The binder covers a largely hydrophobic surface of a PilZ domain-containing protein from Aneurinibacillus. This surface runs from the end of a helix into a long loop near the C-terminus, with charged residues at its edges. All structures and binding outcomes described here are computed, not measured.

Target sequence: MRHLNRRKEERQVFEIPLCSELTISSINKQSVSSGRVEICIKDVSIHGLRSISSLRFPVSENLLLKFQTRIMDNLITLSGKIVWRNSSPLKPSTYEYGVQLLHDEFTRSLFTKLYNDMGVWLKKMPFIPGCRFCNTESCSLYPIHKQKPQ

Starting binder: MEEIIERAKAFFARRGAPEKILEAFAEVLAMSSEAFLDHLKMVRLNVLKTKAKTEEEREELRREFKEFIEEVTAELEEEERRRQ

Co-folded model of the target and the binder:
């Protein structure tokens, strides 16, 4: 049972969320072409991520998403499925999503390296260089990014 | 490139940026000029959040950061042209 292990999968938590492009790659196992939207990534593990968006997605095994972002100057595309959704009590029409990542061999190898490197950087400073970050212009949904722009 | 790094370190150190952040400047510039410029912008946000106590201080820092980052951007663009 997924509830019996108190040792949670380790996560890299971002003080300033990462900005990612999101597309829907398939619905009901059929490839689709969707527009691109931007979402915030709040934290990651090897096998998952948490995101925040004003967009409402169903929790479904049949909805495959692709997240494209830059991590430490590497452009990476992560595929995943939404496994849970919570409404934010702080803002109406804001949702938090738990995403299970689905890696192919190349992506798993690359993301594992980036994940570990992110952990090293986060011990040194509160943000990771070479990443695309959410700011007030890109992410009005996250309170720490509502400071005046520079 | 070493001159740009040392100037950036001095500029941000005088304005209260933590030493650990400054120590990373060379490694970040080695990634790319774009990563370095983005990193300076993030360090700016960190300093504005943690070191500006008044709106007057914040506004002055914004002006100084804008000018400095624009200068570094121009220098990095010129350096890139020289290497091509």
């Amino acid at each position: 049972m997924r509830h019996l292990n108190r040792r949670k999968e380790e996560r890299q938590v971002f003080e300033i969320p990462l900005c990612s492009e999101l597309t829907i790659s398939s619905i009901n196992k059929q490839s689709v072409s969707s527009g691109r939207v931007e979402i915030c990534i709040k934290d990651v593990s090897i096998h998952g991520l948490r995101s925040i968006s004003s967009l409402r997605f169903p929790v479904s095994e049949n909805l495959l998403l692709k997240f494209q972002t830059r991590i430490m100057d590497n452009l990476i595309t992560l595929s995943g499925k939404i496994v849970w959704r919570n409404s934010s009590p702080l803002k109406p029409s804001t949702y938090e999503y738990g995403v299970q990542l689905l890696h192919d061999e190349f992506t798993r190898s690359l993301f594992t390296k980036l994940y570990n490197d992110m952990g090293v950087w986060l011990k040194k400073m509160p943000f990771i260089p070479g990443c695309r970050f959410c700011n007030t212009e890109s992410c009005s949904l996250y309170p720490i990014h509502k400071q005046k722009p520079q | 490139m070493e001159e740009i790094i040392e100037r950036a370190k001095a500029f941000f150190a005088r304005r209260g940026a933590p030493e650990k952040i400054l120590e990373a400047f060379a490694e970040v510039l080695a990634m790319s000029s774009e990563a370095f410029l983005d990193h300076l912008k993030m360090v700016r946000l960190n300093v504005l959040k943690t070191k500006a106590k008044t709106e007057e201080e914040r506004e002055e820092l914004r002006r100084e950061f804008k000018e400095f980052i624009e200068e570094v951007t121009a220098e990095l663009e010129e350096e890139e042209r020289r290497r091509q």

In the starting model, binder helix 2 lies against target W121, K124, M125, F127 and P129. Helix 3 also covers the loop and reaches target I16, F133 and R70. Each step mutates the binder and is compared with the reference, the best design up to that point.

## Step 1: A24N/H39L/K41M

In the binder, A24 rests on target W121, H39 touches target M125, F127 and P129, and K41 has no steady partner. The predicted effect of mutating all three is strongly positive, and the variant becomes the reference.

N24 reaches target M125 as well as W121, L39 keeps M125 and F127, and M41 makes no steady contact. Binder I21, V28 and A35 gain contacts with target P126, W121 and P129, respectively, while binder V43 loses F127 and K49 loses a salt bridge to target E15. Leucine plausibly suits this nonpolar patch better than histidine, but the mutations share the credit.

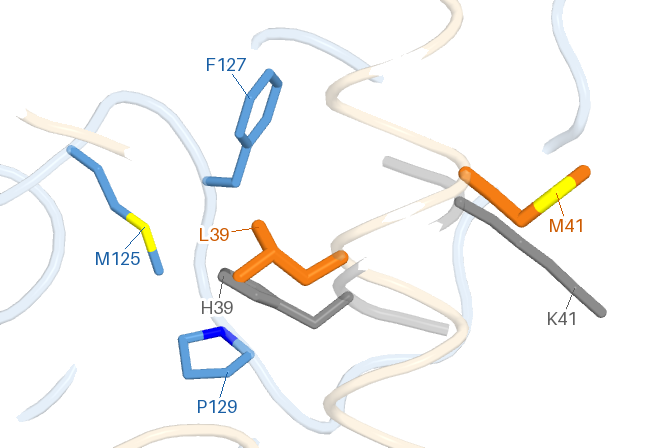
H39L and K41M near target M125, F127 and P129, with old side chains in gray, new ones in orange and target residues in blue. Each close-up shows one of several predicted models, with close polar atoms joined by dashes; a bond that most other predictions lack is treated as absent in the text.

## Step 2: E2R/M31A/A52M

Of these binder positions, only M31 in helix 2 engages the target, at M72 and P129. The predicted effect is large and negative. The variant cannot be placed reliably on the target. Losing methionine's long nonpolar side chain is the likeliest cause, though the other mutations may contribute.

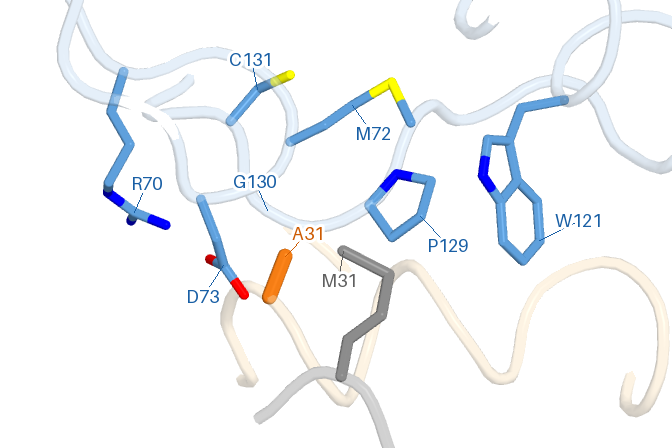
M31A, with the designs superposed, near target M72, W121 and P129.

## Step 3: N24A

This mutation restores the original alanine in place of binder N24, which touches target W121 and M125. Its predicted effect is strongly negative, leaving no dependable binding mode. Asparagine therefore matters in this background, perhaps because alanine is too short to span both target residues.

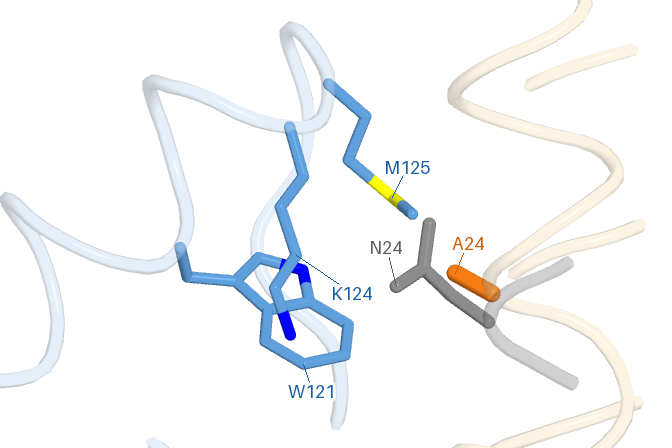
N24A beside target W121, K124 and M125.

## Step 4: N24E/E27V/K53I

Binder N24 lies against target W121 and M125, while E27 touches W121 and forms a salt bridge with target K124. K53, in a loop, has no steady contact. Together the mutations have a large negative predicted effect.

The binder adopts a different pose. E24 pairs with target R56 and R85 and touches P58, V27 meets target L55, R56 and F57, and I53 remains unengaged. Removing two contacts with W121 and the charge pair with K124 may undermine the original site, and the new contacts do not compensate.

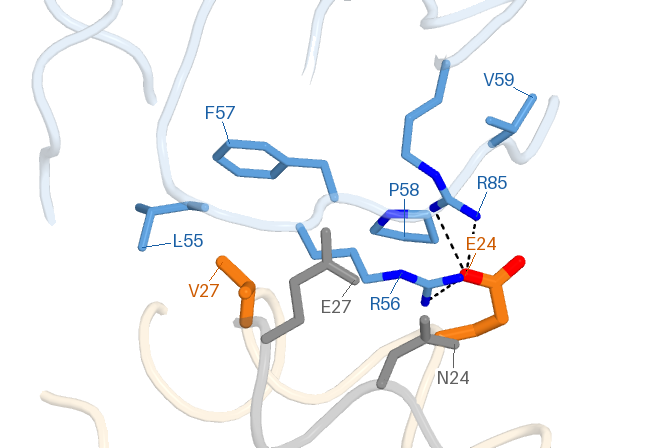
N24E and E27V, with the designs superposed, near target L55, R56, F57, P58 and R85.

## Step 5: E34R

Binder E34, in helix 3, pairs with target R70 in the starting model but has no steady partner in the reference. Here the predicted effect is positive, and R34 is carried forward.

The arginine lies against target R70 despite their like charges. Binder V43 regains target F127, and L45 meets target I16. Arginines can stack through their flat guanidinium groups, so stacking or a better seated helix 3 may outweigh the repulsion, although the contacts do not settle this.

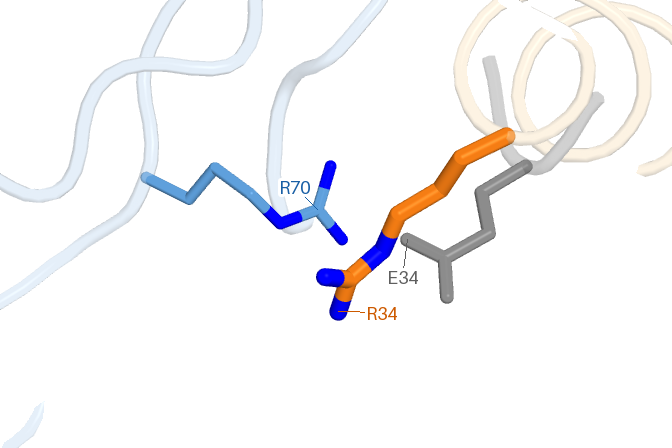
E34R beside target R70.

## Step 6: E27R/N46M

Binder E27 touches target W121 and pairs with K124, and N46 in helix 3 rests on target F127. The pair of mutations has a negative predicted effect. R27 keeps W121 but brings a positive charge close to K124, and M46 has no steady contact. Either the reversed charge or the loss of F127 could be responsible.

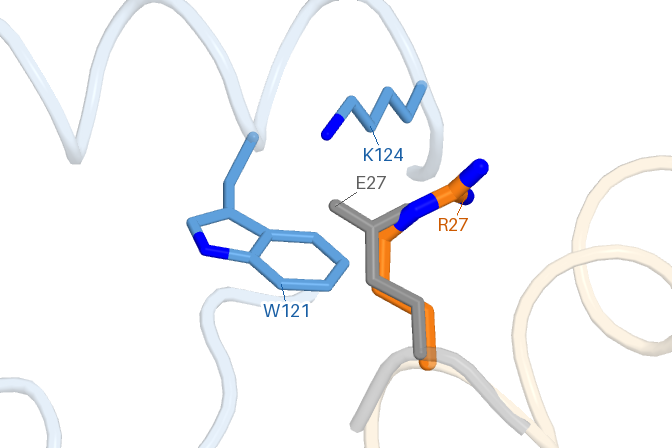
E27R near target W121 and K124.

## Step 7: M31A/R44F/R62A

In the current reference, binder M31 contacts target W121 and P129, R44 grazes target N135, and R62 in helix 4 has no steady partner. The predicted effect is strongly negative, and the model finds no convincing arrangement of the complex. M31A is shared with step 2, which strengthens the case for a large side chain here without isolating it.

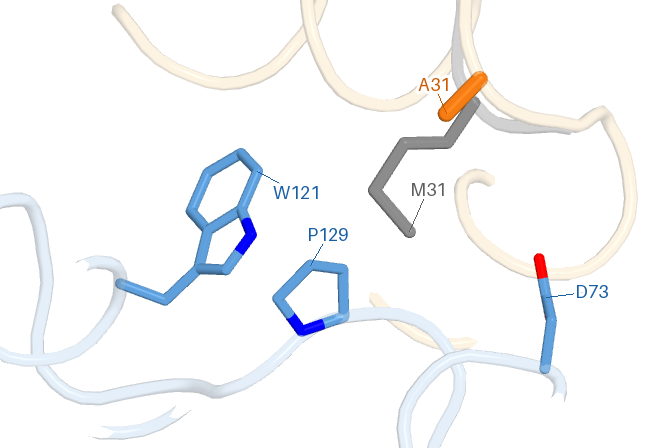
M31A, with the designs superposed, near target D73, W121 and P129.

## Step 8: L39N

Binder L39 sits against target M125 and F127. Exchanging it for asparagine has a large negative predicted effect. N39 only brushes those residues, and binder L45 loses target I16. Since the two side chains are similar in size, the likely problem is a polar amide on a surface that offers it little hydrogen bonding.

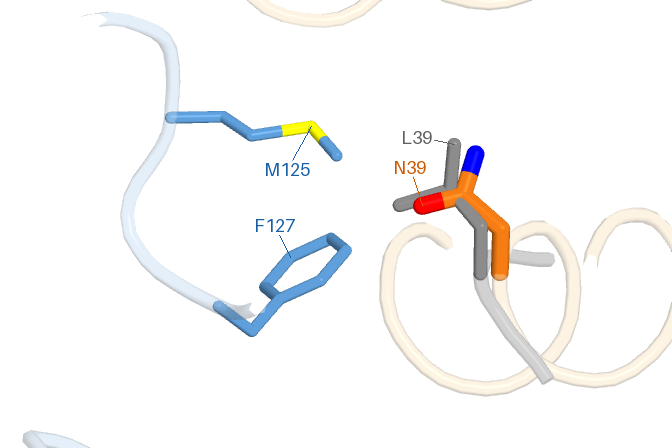
L39N beside target M125 and F127.

## Step 9: E27N/V28G/L45F

All three binder residues contact the target: E27 at W121 and K124, V28 at W121 and P129, and L45 at I16. The combined predicted effect is strongly negative, with the binder's placement left uncertain. Asparagine cannot form the salt bridge, glycine removes a side chain and tends to weaken helices, and phenylalanine may crowd its site. Their contributions cannot be separated.

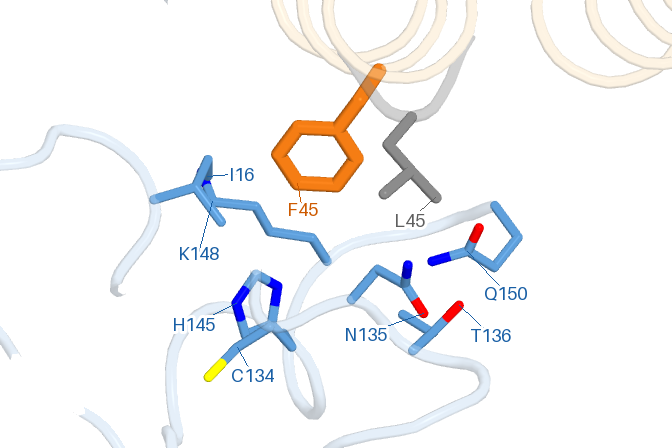
L45F near target I16, C134, N135 and H145.

## Step 10: N46D

This mutation puts a negative charge on binder N46, which touches target F127. The predicted effect is negative. D46 retains only a marginal contact with the ring. A carboxylate is costlier to remove from water than an amide, which may explain this, while step 6 suggests that hydrophobicity alone is not enough either.

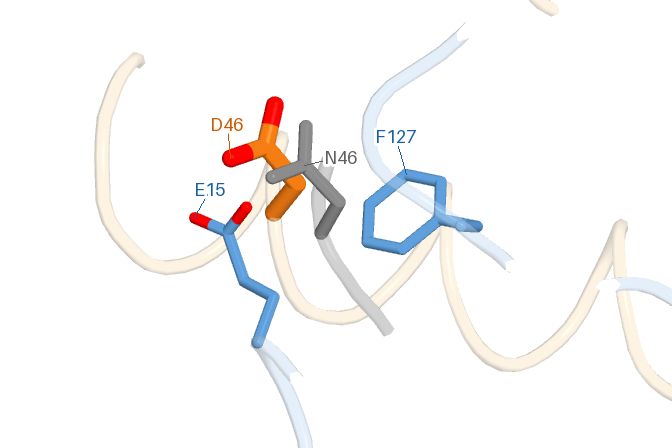
N46D near target E15 and F127.

## Step 11: L39F/L45M

Two leucines of binder helix 3 change: L39, against target M125 and F127, and L45, against target I16. The result is a large negative predicted effect.

F39 keeps both partners and adds target P129, and M45 extends to target N135 and Y142, but binder I21 loses M125. The added contacts do not explain the outcome. One possibility is that a ring at position 39, like the original histidine, fits less well than leucine.

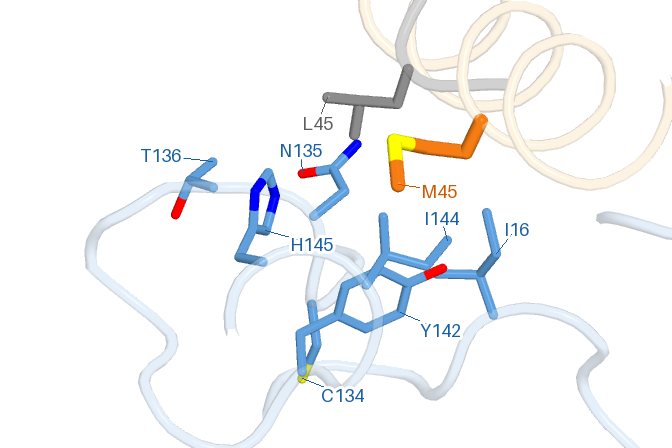
L45M near target I16, N135 and Y142.

## Step 12: N24L

Leucine replaces binder N24 against target W121 and M125, keeping roughly the size while removing the polarity. The predicted effect is strongly negative, and no trustworthy complex emerges. Reach alone thus cannot account for asparagine's advantage over alanine, and its flat, polar amide probably matters too.

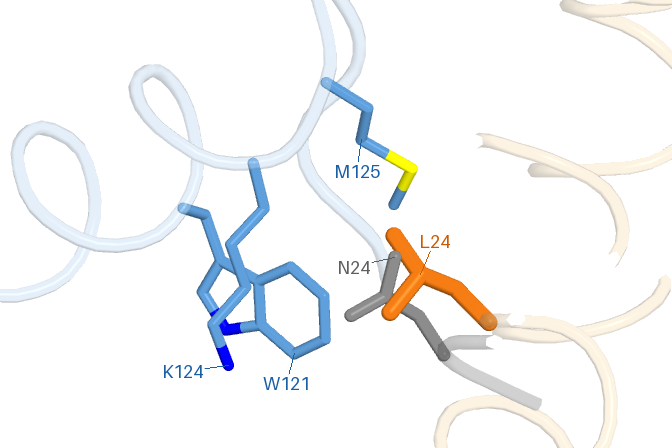
N24L beside target W121, K124 and M125.

## Step 13: I21F/N24I/A35N

Binder I21 contacts target M125, P126 and F127, N24 contacts W121 and M125, and A35 rests on P129. For this combination the predicted effect is large and negative. The binder has no well-defined position. Losing N24 may be sufficient, although added bulk at 21 or polarity at 35 could also interfere.

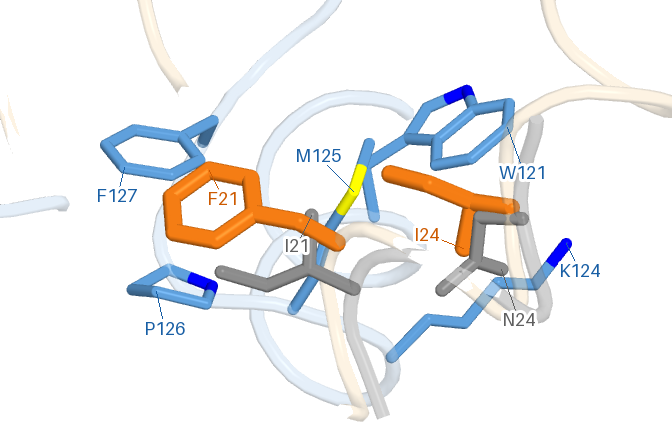
I21F and N24I, with the designs superposed, near target W121, M125, P126 and F127.

## Step 14: N24R/S32T

Binder N24 touches target W121 and M125, and S32, in the loop between helices 2 and 3, forms a hydrogen bond with target D73. A strongly negative predicted effect follows.

T32 preserves the hydrogen bond and also leans against D73. R24 keeps W121 and M125 but reaches the like-charged target K124. Repulsion and the loss of the compact amide make N24R the more likely cause.

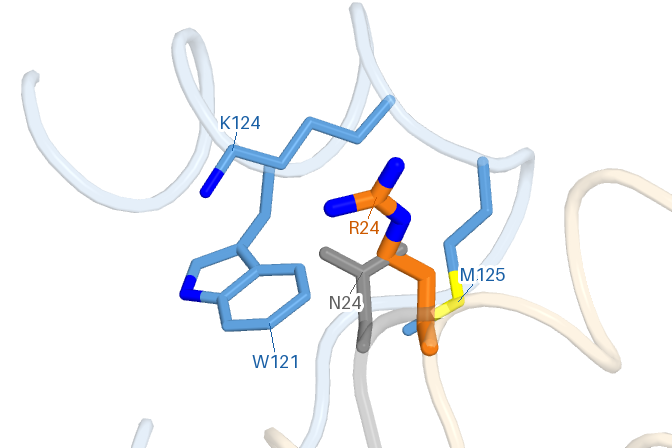
N24R beside target W121, K124 and M125.

## Step 15: N24F

An aromatic ring takes the place of binder N24, next to target W121 and M125. The predicted effect is large and negative, and the modelled docking becomes unreliable. Although phenylalanine often pairs well with tryptophan and methionine, this site appears to prefer a modest, neutral, polar group.

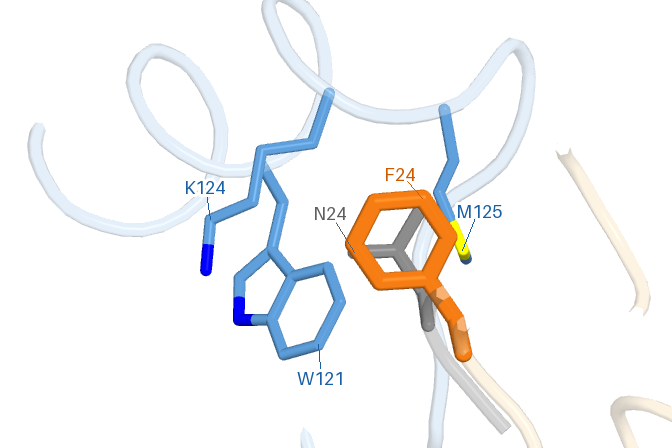
N24F beside target W121, K124 and M125.

## Step 16: I21E/M42F/K49M

Binder I21 lies on target M125, P126 and F127, and M42 sits among target I16, F127 and F133. K49 has no steady contact. The predicted effect is strongly negative, with no credible placement of the binder. A charge at 21 and a rigid ring at 42 could each disrupt the hydrophobic contacts around F127, but neither is tested alone.

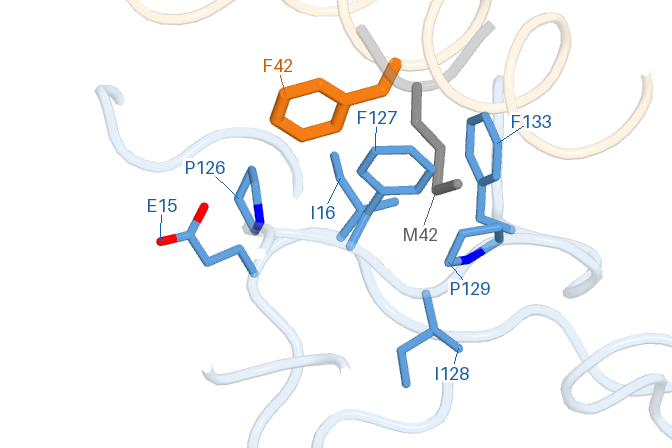
M42F near target I16, F127 and F133.

## Step 17: A26P/A52L

Neither binder A26, in helix 2, nor A52, in a loop, has a steady target contact. Their joint predicted effect is positive, and the variant becomes the reference.

The new residues also make no steady contact. Elsewhere, binder R44 gains a salt bridge with target E137 and L45 reaches target F133, while I21 loses M125. The benefit seems indirect, perhaps through a shift in the binder's helices, and cannot be assigned to either mutation.

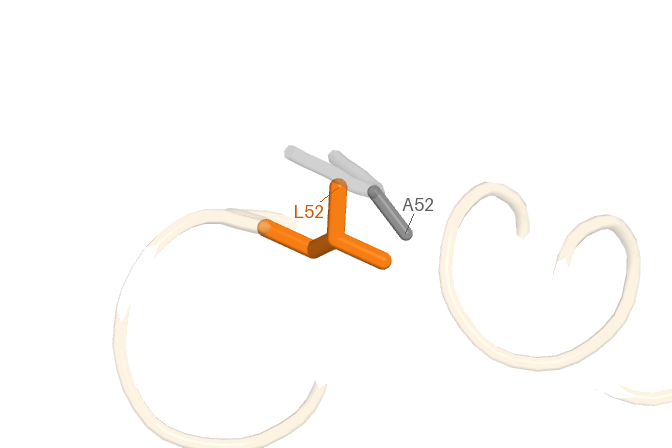
A52L, with no target residue close enough to be drawn.

## The resulting design and its interface

The best design overall is that of step 17, which carries A24N/A26P/E34R/H39L/K41M/A52L. It is predicted to be far better than the start, and its interface is modelled with confidence.

Final binder: MEEIIERAKAFFARRGAPEKILENFPEVLAMSSRAFLDLLMMVRLNVLKTKLKTEEEREELRREFKEFIEEVTAELEEEERRRQ

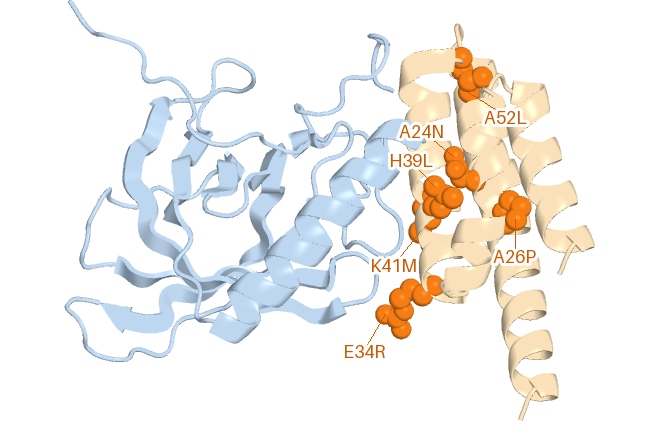
The final complex, with the target in pale blue, the binder in pale orange and side chains that differ from the start as orange spheres.

The predictions favor a binder that covers target W121, M125, F127, P129 and F133 with nonaromatic hydrophobic side chains. Leucine at binder position 39 is preferred to asparagine, and I21, V28, M31, M42 and L45 are best retained, although these five are only tested in combinations. The clearest preference is for asparagine at 24, against target W121 and M125, where every smaller, hydrophobic or charged replacement tried fares much worse. Asparagine is also favored at 46, beside target F127.

Around this core, the final model pairs binder E27 with target K124, S32 with D73, D38 with R70, and both R44 and R62 with E137. Arginine is preferred to glutamate at binder position 34, despite its proximity to target R70. The predictions argue against polar replacements at 39, a negative charge at 46 and, less directly, positive charges near target K124, truncation of V28 or M31, and new aromatic rings within the interface.